A binder for this site on the nucleoside deoxyribosyltransferase of Mycobacterium virus Wildcat faced a mixed surface. Small alanines and greasy aliphatic side chains lay among acidic and basic residues, spread over helices and loops. The chemical problem was how to cover the nonpolar parts while leaving nearby charges with water or a suitable partner.

The target sequence was: MVVYMKTYIAGPMSGIPEYNHPAFNAMAKRLRDVGIDVLNPAEIDAADPHDMPVQPWEFYLRRDLELVAREVDRMVMLPGWRESKGARLEHHVGKALKMEIVYPSRFEEWFEEQQKKAYQYA

The starting binder, a 117-residue nanobody, was: QVQLQESGGGLVQPGGSLRLSCAASGSTIRGNFVGWYRQAPGKQREPVAISLSATTALYAEPVKGRFTISRDNAQNKVYLQMNSLKPEDTAVYYCWLFIIETNTRSWGQGTQVTVSS

A model of the two together, with the target as the first chain:
């Protein structure tokens, strides 16, 4: 039986060029290429209209923690996540809710596994 | 050329309900973000509800529990069910589409919702 697992990408944004969106978007593509349903906060941030006022950090954290707590079954942690206050908070929630968490050291092995599953079910 | 056409706005008494519809053409809503923003006179445009996918949506705090967004990917339409309407919900409501692959935004022309006794 295949169970849909909604996957969230967590990682650092502040202090990185383009708020690290290229890394988030590259991971989202990699996950979607193997058939995984993805919530990518970089895409949600990019969708804000140009005339929207900048919100305090807590606004974005509240939005993202709500998604993590209510919708997410798995987290993928980008390199550098340990240096990000937001990513550490999301990781803590994911651990407490006993999510599957994929760390950078396991990406190649884990993606090989997912690719094999996608082929078997295609 | 992406086009978004809203319908379903109008005048309603406090506590009433309205259902807004938006028909999209020129692009698919499947795989993209689609939703509703509103703008009251003298105020900034603000998000109301955003459908991130067929199963996931975000709501602004003032509308949580009262408004429900839904989408029909096959008919390329998005809906906003507005219940328990209040005078502060009075605004022009805009349908909105964000194409993730190209980071492009499209807006409808808006539909007026007026909540007044």
């Amino acid at each position: 039986m295949v169970v849909y697992m909604k996957t969230y990408i967590a990682g650092p944004m502040s202090g990185i060029p383009e708020y690290n969106h290229p890394a988030f978007n590259a991971m989202a593509k990699r996950l979607r290429d193997v058939g995984i349903d993805v919530l990518n906060p970089a895409e949600i941030d990019a969708a804000d209209p140009h005339d929207m006022p900048v919100q305090p950090w807590e606004f974005y954290l509240r939005r993202d923690l709500e998604l993590v707590a209510r919708e997410v079954d798995r987290m993928v942690m980008l390199p550098g996540w340990r240096e990000s206050k937001g990513a550490r908070l999301e990781h803590h929630v994911g651990k407490a809710l006993k999510m599957e968490i994929v760390y950078p050291s396991r990406f190649e092995e884990w993606f090989e596994e997912q690719q094999k599953k996608a082929y078997q079910y295609a | 050329q992406v086009q978004l056409q809203e319908s379903g706005g109008g005048l309603v008494q406090p506590g009433g309900s309205l259902r807004l519809s938006c028909a999209a053409s020129g692009s698919t809503i499947r795989g993209n973000f689609v939703g509703w923003y509103r703008q009251a006179p003298g105020k900034q445009r603000e998000p109301v509800a955003i459908s991130l996918s067929a199963t996931t949506a975000l709501y602004a705090e003032p509308v949580k529990g009262r408004f429900t967004i839904s989408r029909d990917n096959a008919q390329n339409k998005v809906y906003l069910q507005m219940n328990s309407l209040k005078p502060e919900d009075t605004a022009v409501y805009y349908c909105w589409l964000f194409i993730i692959e190209t980071n492009t935004r499209s807006w409808g022309q808006g539909t007026q919702v007026t909540v007044s006794s």

Numbering runs sequentially along each chain and follows no antibody scheme. All structures and binding effects here were computed, and none was checked by experiment. Each variant was built on the best design so far, called the reference, and compared with it. Mutated positions always belong to the binder.

The first variant combined W to F at position 96 with F to L at position 98, and it ranked far worse. In the starting design these CDR3 rings covered the target's alanines, W96 lying against A47 and F98 against A46 and A47. The variant could not be placed reliably. Smaller side chains may have left this patch poorly covered, though the loss could not be assigned to either mutation.

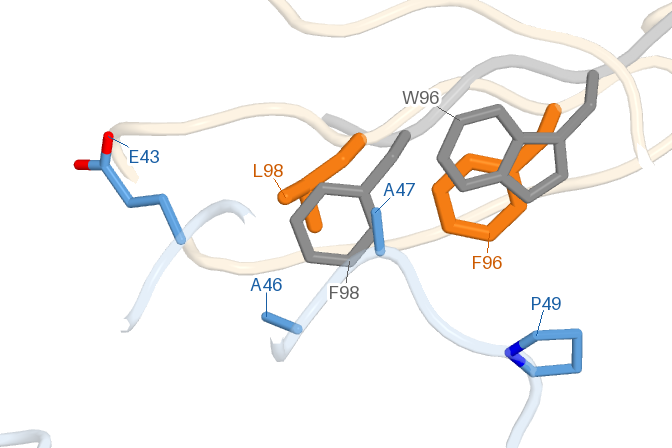
Positions 96 (W to F) and 98 (F to L) near target E43, A46, A47 and P49, with old side chains gray, new ones orange and target residues blue. In every panel, a dashed line is a polar contact in that particular model; some don't hold up in repeat predictions, and the text doesn't count them.

With F to Y at position 98 and R to T at position 105, predicted binding was improved. Y98 kept the ring contact with target A46 and A47. T105 made no steady contact, whereas R105 had hydrogen bonded to target H50 and the backbone of A46, A47 and D48. The contacts did not explain the gain, and the pair became the reference together.

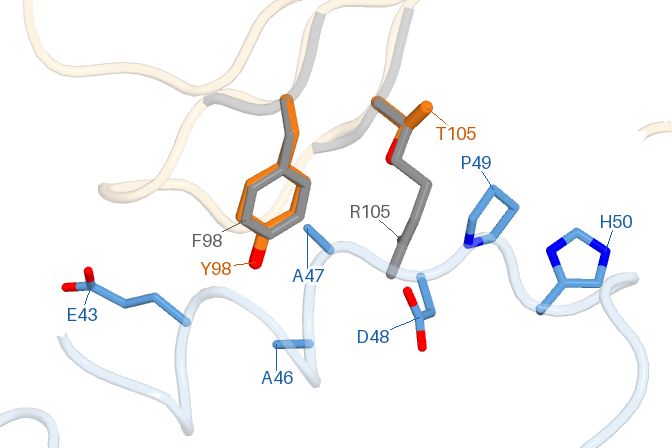
F to Y at position 98 and R to T at position 105, beside target E43 and A46 through H50.

F to M at position 33, together with N to L at position 103, was strongly disfavored by the calculation. F33, in CDR1, had rested against target E43, I44 and A47, while N103, in CDR3, only grazed A46. No dependable binding arrangement emerged. Flexible methionine may have been a poor substitute for a flat ring, but the other mutation could also have mattered.

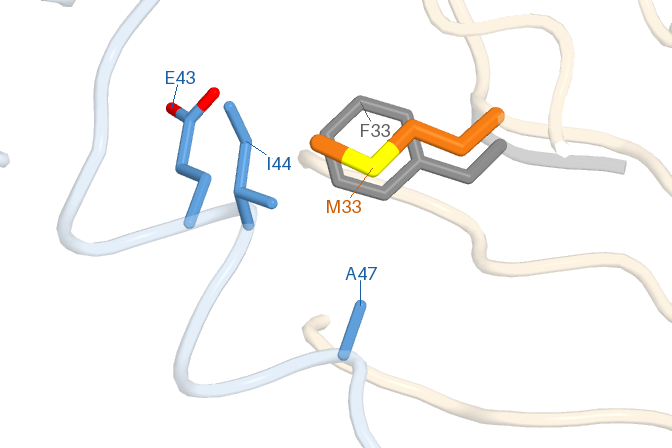
F to M at position 33, with target E43, I44 and A47.

Pairing F to L at position 33 with L to K at position 52 scored far below the reference. L52, in CDR2, had sat against the target's I44 and L67, and the variant's placement was uncertain. It both removed a ring and brought a charge to a greasy patch, either of which might have been costly.

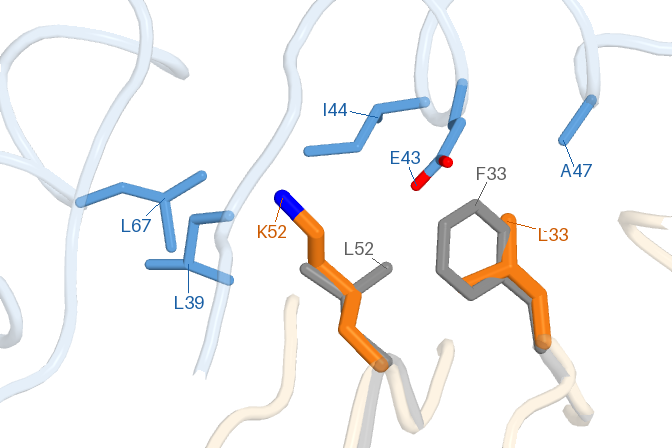
F to L at position 33 and L to K at position 52, laid onto the earlier pose near target L39, E43, I44, A47 and L67.

I to L at position 100 left predicted binding essentially unchanged. Both isomers leaned on target E43 from CDR3, and binder T56 picked up a contact with target L39. The position seemed indifferent to where the side chain branched, and the reference kept isoleucine.

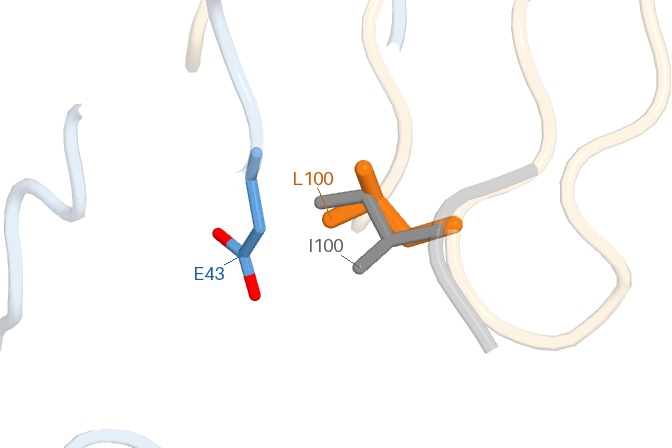
I to L at position 100, next to target E43.

On its own, N to D at position 103 was computed to be very unfavorable. Old and new side chains alike only brushed target A46, so the contacts offered no explanation. A negative charge near the target's acidic stretch, or an altered CDR3 shape, might have been responsible.

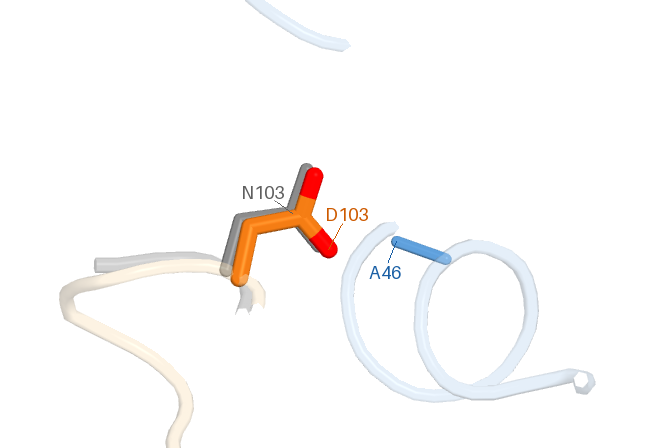
N to D at position 103, near target A46.

S to D at position 53 ranked better. The CDR2 serine had no steady partner, but aspartate formed a salt bridge with target K6, and binder L52 and T56 both gained contact with target L39. Pairing with the lysine plausibly helped seat this loop. D53 joined the reference.

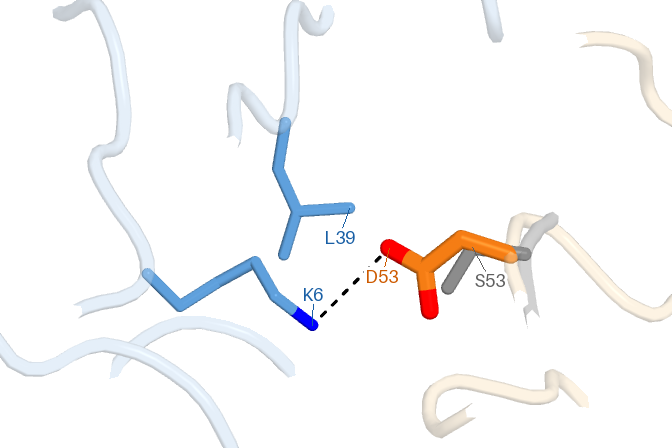
S to D at position 53, with target K6 and L39.

Predicted binding was reduced by D to N at position 53. The salt bridge to target K6 disappeared, leaving asparagine in faint contact with target D37 and L39. Binder T55 gained a backbone hydrogen bond to K6, but L52 lost L39. Because asparagine is nearly the same shape as aspartate, the comparison suggested that the charge mattered.

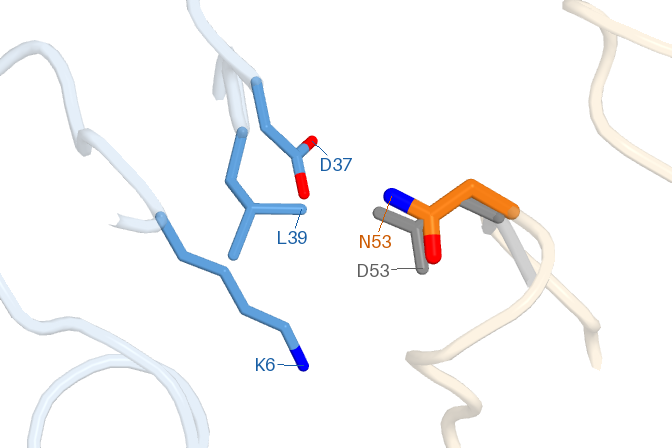
D to N at position 53, among target K6, D37 and L39.

A variant with L to A at position 58 and N to D at position 103 ranked far worse. L58, in CDR2, had lain against target R63 and L67, and no trustworthy complex was obtained. Alanine would have covered less of that surface, but D103 had already been very unfavorable alone, so this said little about position 58.

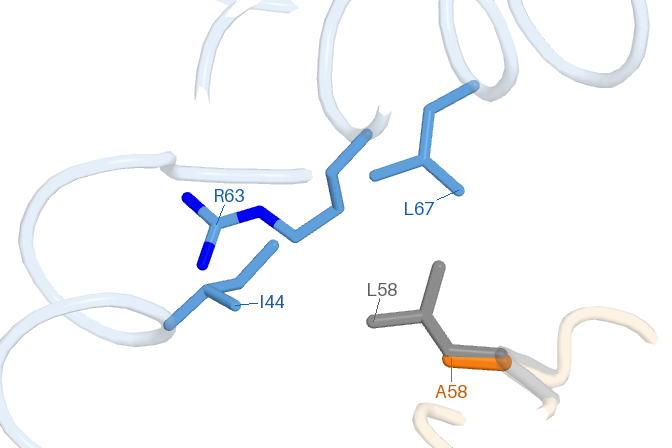
L to A at position 58, laid onto the earlier pose near target I44, R63 and L67.

The calculation strongly disfavored T to D at position 56 combined with I to P at position 100. T56, in CDR2, had hydrogen bonded to target K6 and touched L39 and E71, while I100 met E43. The variant had no well-defined placement. Aspartate might have been repelled by E71, or proline might have distorted CDR3.

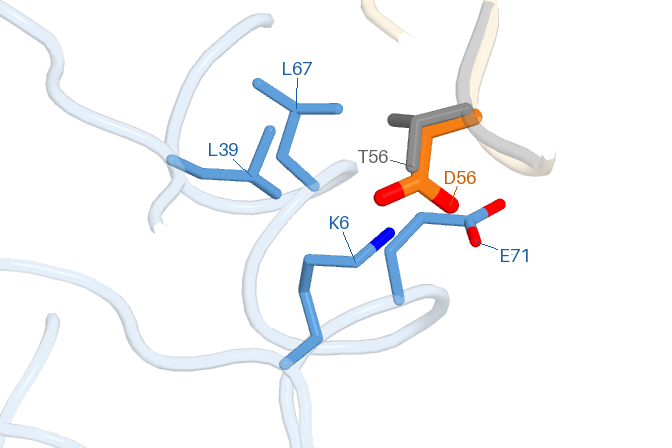
T to D at position 56, laid onto the earlier pose near target K6, L39, L67 and E71.

L to R at position 52, with no accompanying mutation, sharply reduced predicted binding. Leucine had nestled among target L39, I44 and L67, and with arginine the binder could not be positioned with confidence. Those nonpolar residues probably offered nothing to repay a charged group for the water it would lose.

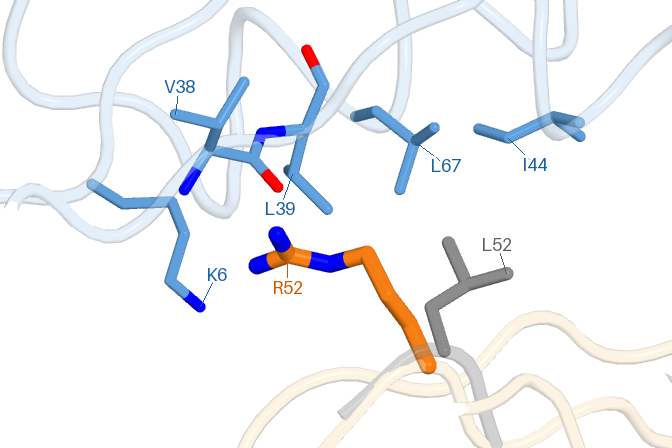
L to R at position 52, laid onto the earlier pose near target K6, V38, L39, I44 and L67.

Next came D to E at position 53, which scored below the reference. Glutamate kept the salt bridge to target K6, and binder T56 even added a hydrogen bond to target E71, so the contacts did not account for the drop. Charge alone appeared insufficient, perhaps because the longer side chain was harder to hold in place.

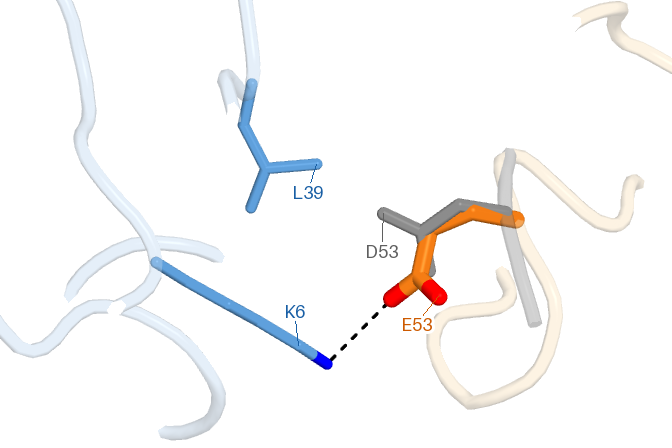
D to E at position 53, with target K6 and L39.

T to A at position 56, along with T to R at position 105, was computed to be favorable. A56 gave up the hydrogen bond to target K6 but still touched L39 and E71, and binder T55 gained a hydrogen bond to E71. The restored R105 again engaged target H50 and the backbone of A46, A47 and D48. Arginine suits such a cluster of acceptors, although its share of the gain was not isolated. Both mutations entered the reference.

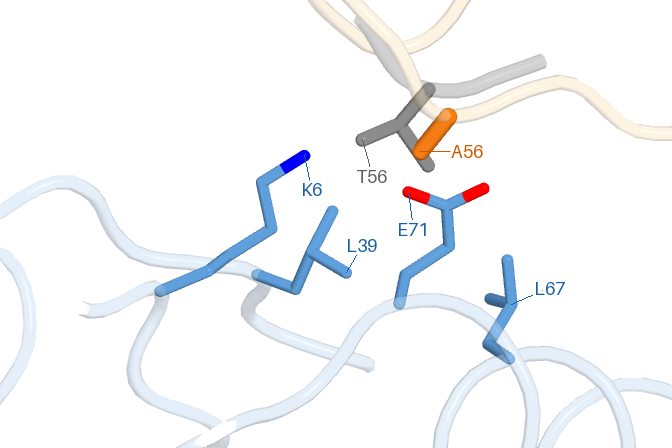
T to A at position 56, near target K6, L39, L67 and E71.

Changing F to R at position 33 ranked far worse. The ring's contacts with target E43, I44 and A47 gave way to an unreliable model of the complex. Although E43 was a possible charge partner, the position seemed to need a broad nonpolar face more.

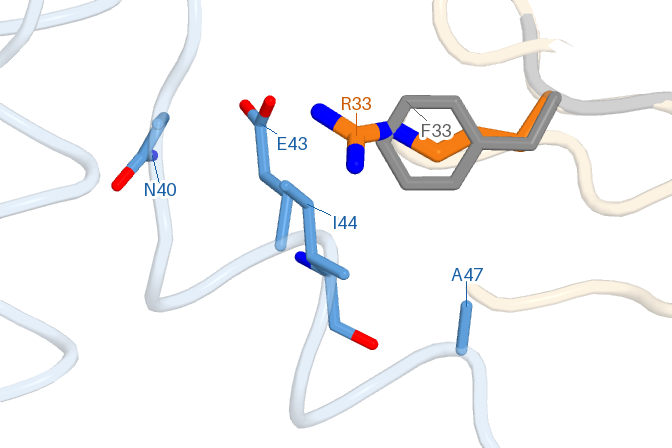
F to R at position 33, laid onto the earlier pose near target N40, E43, I44 and A47.

Y to L at position 98 was computed to be highly unfavorable. Leucine kept target A47 but lost A46, and the effect spread: binder W96 lost A47, and framework W107 lost target P49. An aromatic ring here, whether phenylalanine or tyrosine, apparently helped keep its neighbors seated as well.

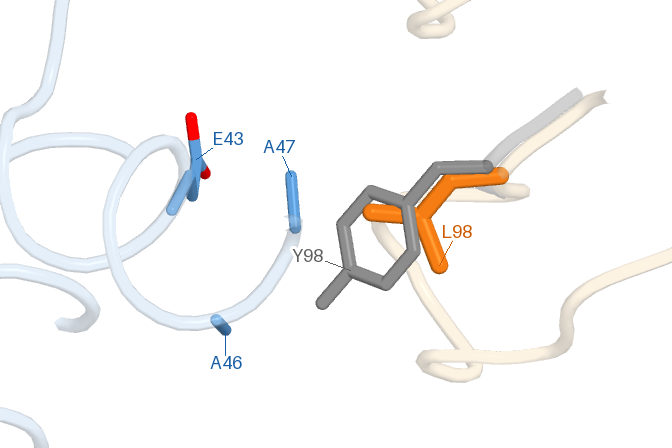
Y to L at position 98, with target E43, A46 and A47.

Predicted binding fell steeply with T to N at position 55 and L to W at position 58. T55 had hydrogen bonded to target K6 and E71, whereas N55 only skimmed E71. W58 kept target R63 but exchanged L67 for F59, and binder E61 came against target R62. The new contacts apparently did not make up for the lost ones, though neither mutation was tested alone.

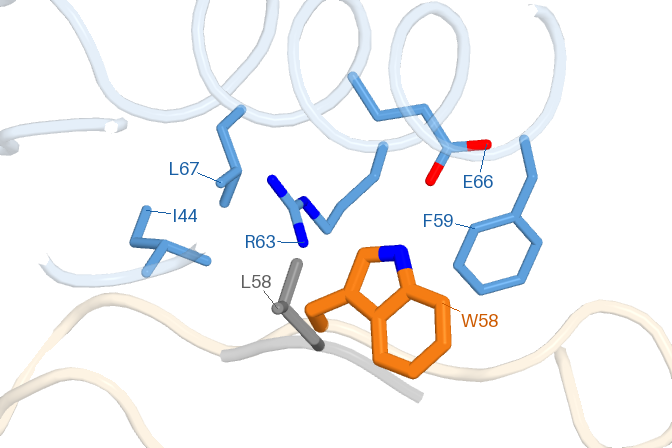
L to W at position 58, among target I44, F59, R63, E66 and L67.

F to H at position 33 plus I to N at position 100 scored far below the reference. H33 retained target E43 but lost I44 and A47, while N100 still met E43. Binder Y98 also reached E43, and T55 lost its hydrogen bond to target E71. A smaller, polar ring may have covered the nonpolar patch poorly, with the effect of N100 unresolved.

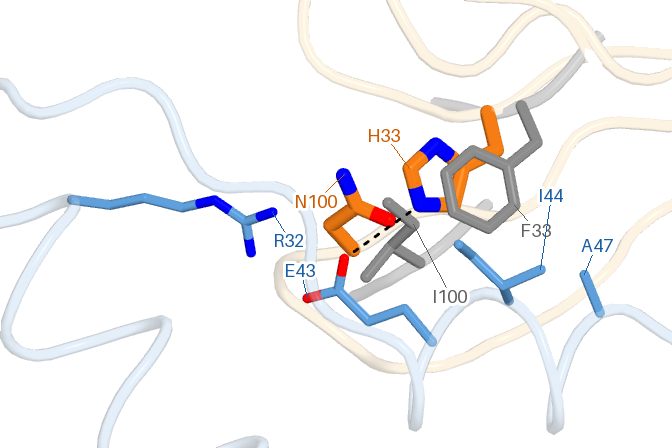
F to H at position 33 and I to N at position 100, near target R32, E43, I44 and A47.

L to E at position 52 with W to E at position 96 was heavily disfavored by the calculation. The binder adopted a different pose. E52 left target L39, I44 and L67 to touch target Y103 and S105, hydrogen bonding to the latter, and E96 traded target A47 for a salt bridge with R82. The charges probably suited the original nonpolar patches poorly, and finding partners elsewhere did not compensate.

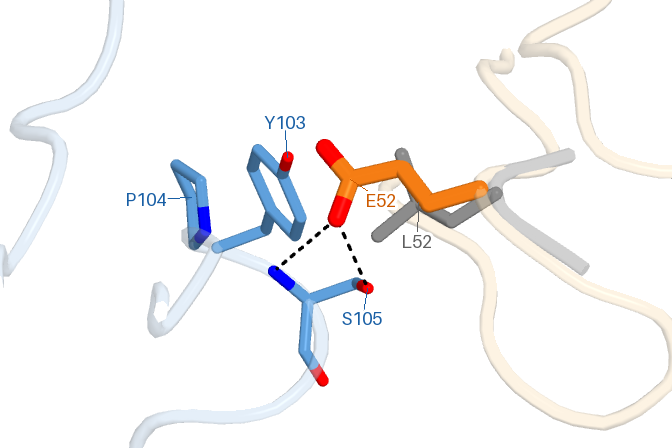
L to E at position 52, with the old binder laid onto the new pose near target Y103, P104 and S105.

The best design overall carried S to D at position 53, T to A at position 56 and F to Y at position 98, with R105 back as it began. It ranked far better than the start, and its interface was predicted with confidence.

Its sequence was: QVQLQESGGGLVQPGGSLRLSCAASGSTIRGNFVGWYRQAPGKQREPVAISLDATAALYAEPVKGRFTISRDNAQNKVYLQMNSLKPEDTAVYYCWLYIIETNTRSWGQGTQVTVSS

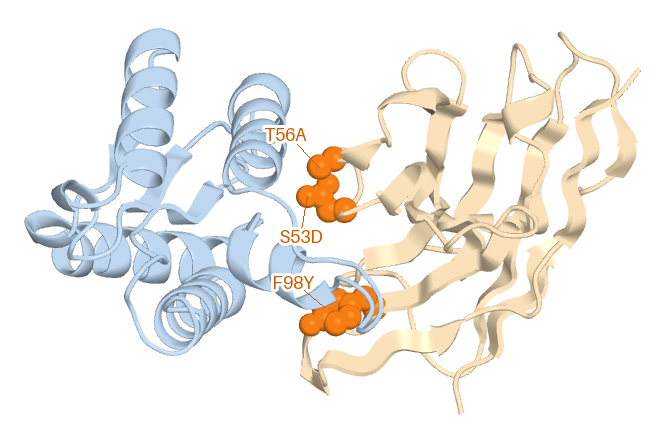
The final complex, with the target pale blue, the binder pale orange and side chains that differ from the start as orange spheres.

Taken together, the predictions favored a nonpolar center with well-matched polar edges. The center called for aromatic rings, with binder F33 over target E43, I44 and A47, and Y98 beside W96 over the alanines. It also called for an aliphatic side chain, L52, against target L39, I44 and L67. Binder L58 extended this cover toward target R63, though it and W96 were never varied alone, and position 100 accepted isoleucine or leucine.

At the edges, the clearest predicted preference was for a short acidic side chain at position 53 facing target K6, with aspartate ahead of serine, asparagine and glutamate. The best model also had a small A56, T55 bonded to target K6 and E71, and R105 holding the backbone of target A46 to D48. Untested framework salt bridges joined binder R45 to target D51 and binder K64 to target E66. The calculations argued against arginine at positions 33 and 52, and probably other charges on the nonpolar patches, against giving up the ring at 98, and against aspartate at 103, even though that position hardly met the target.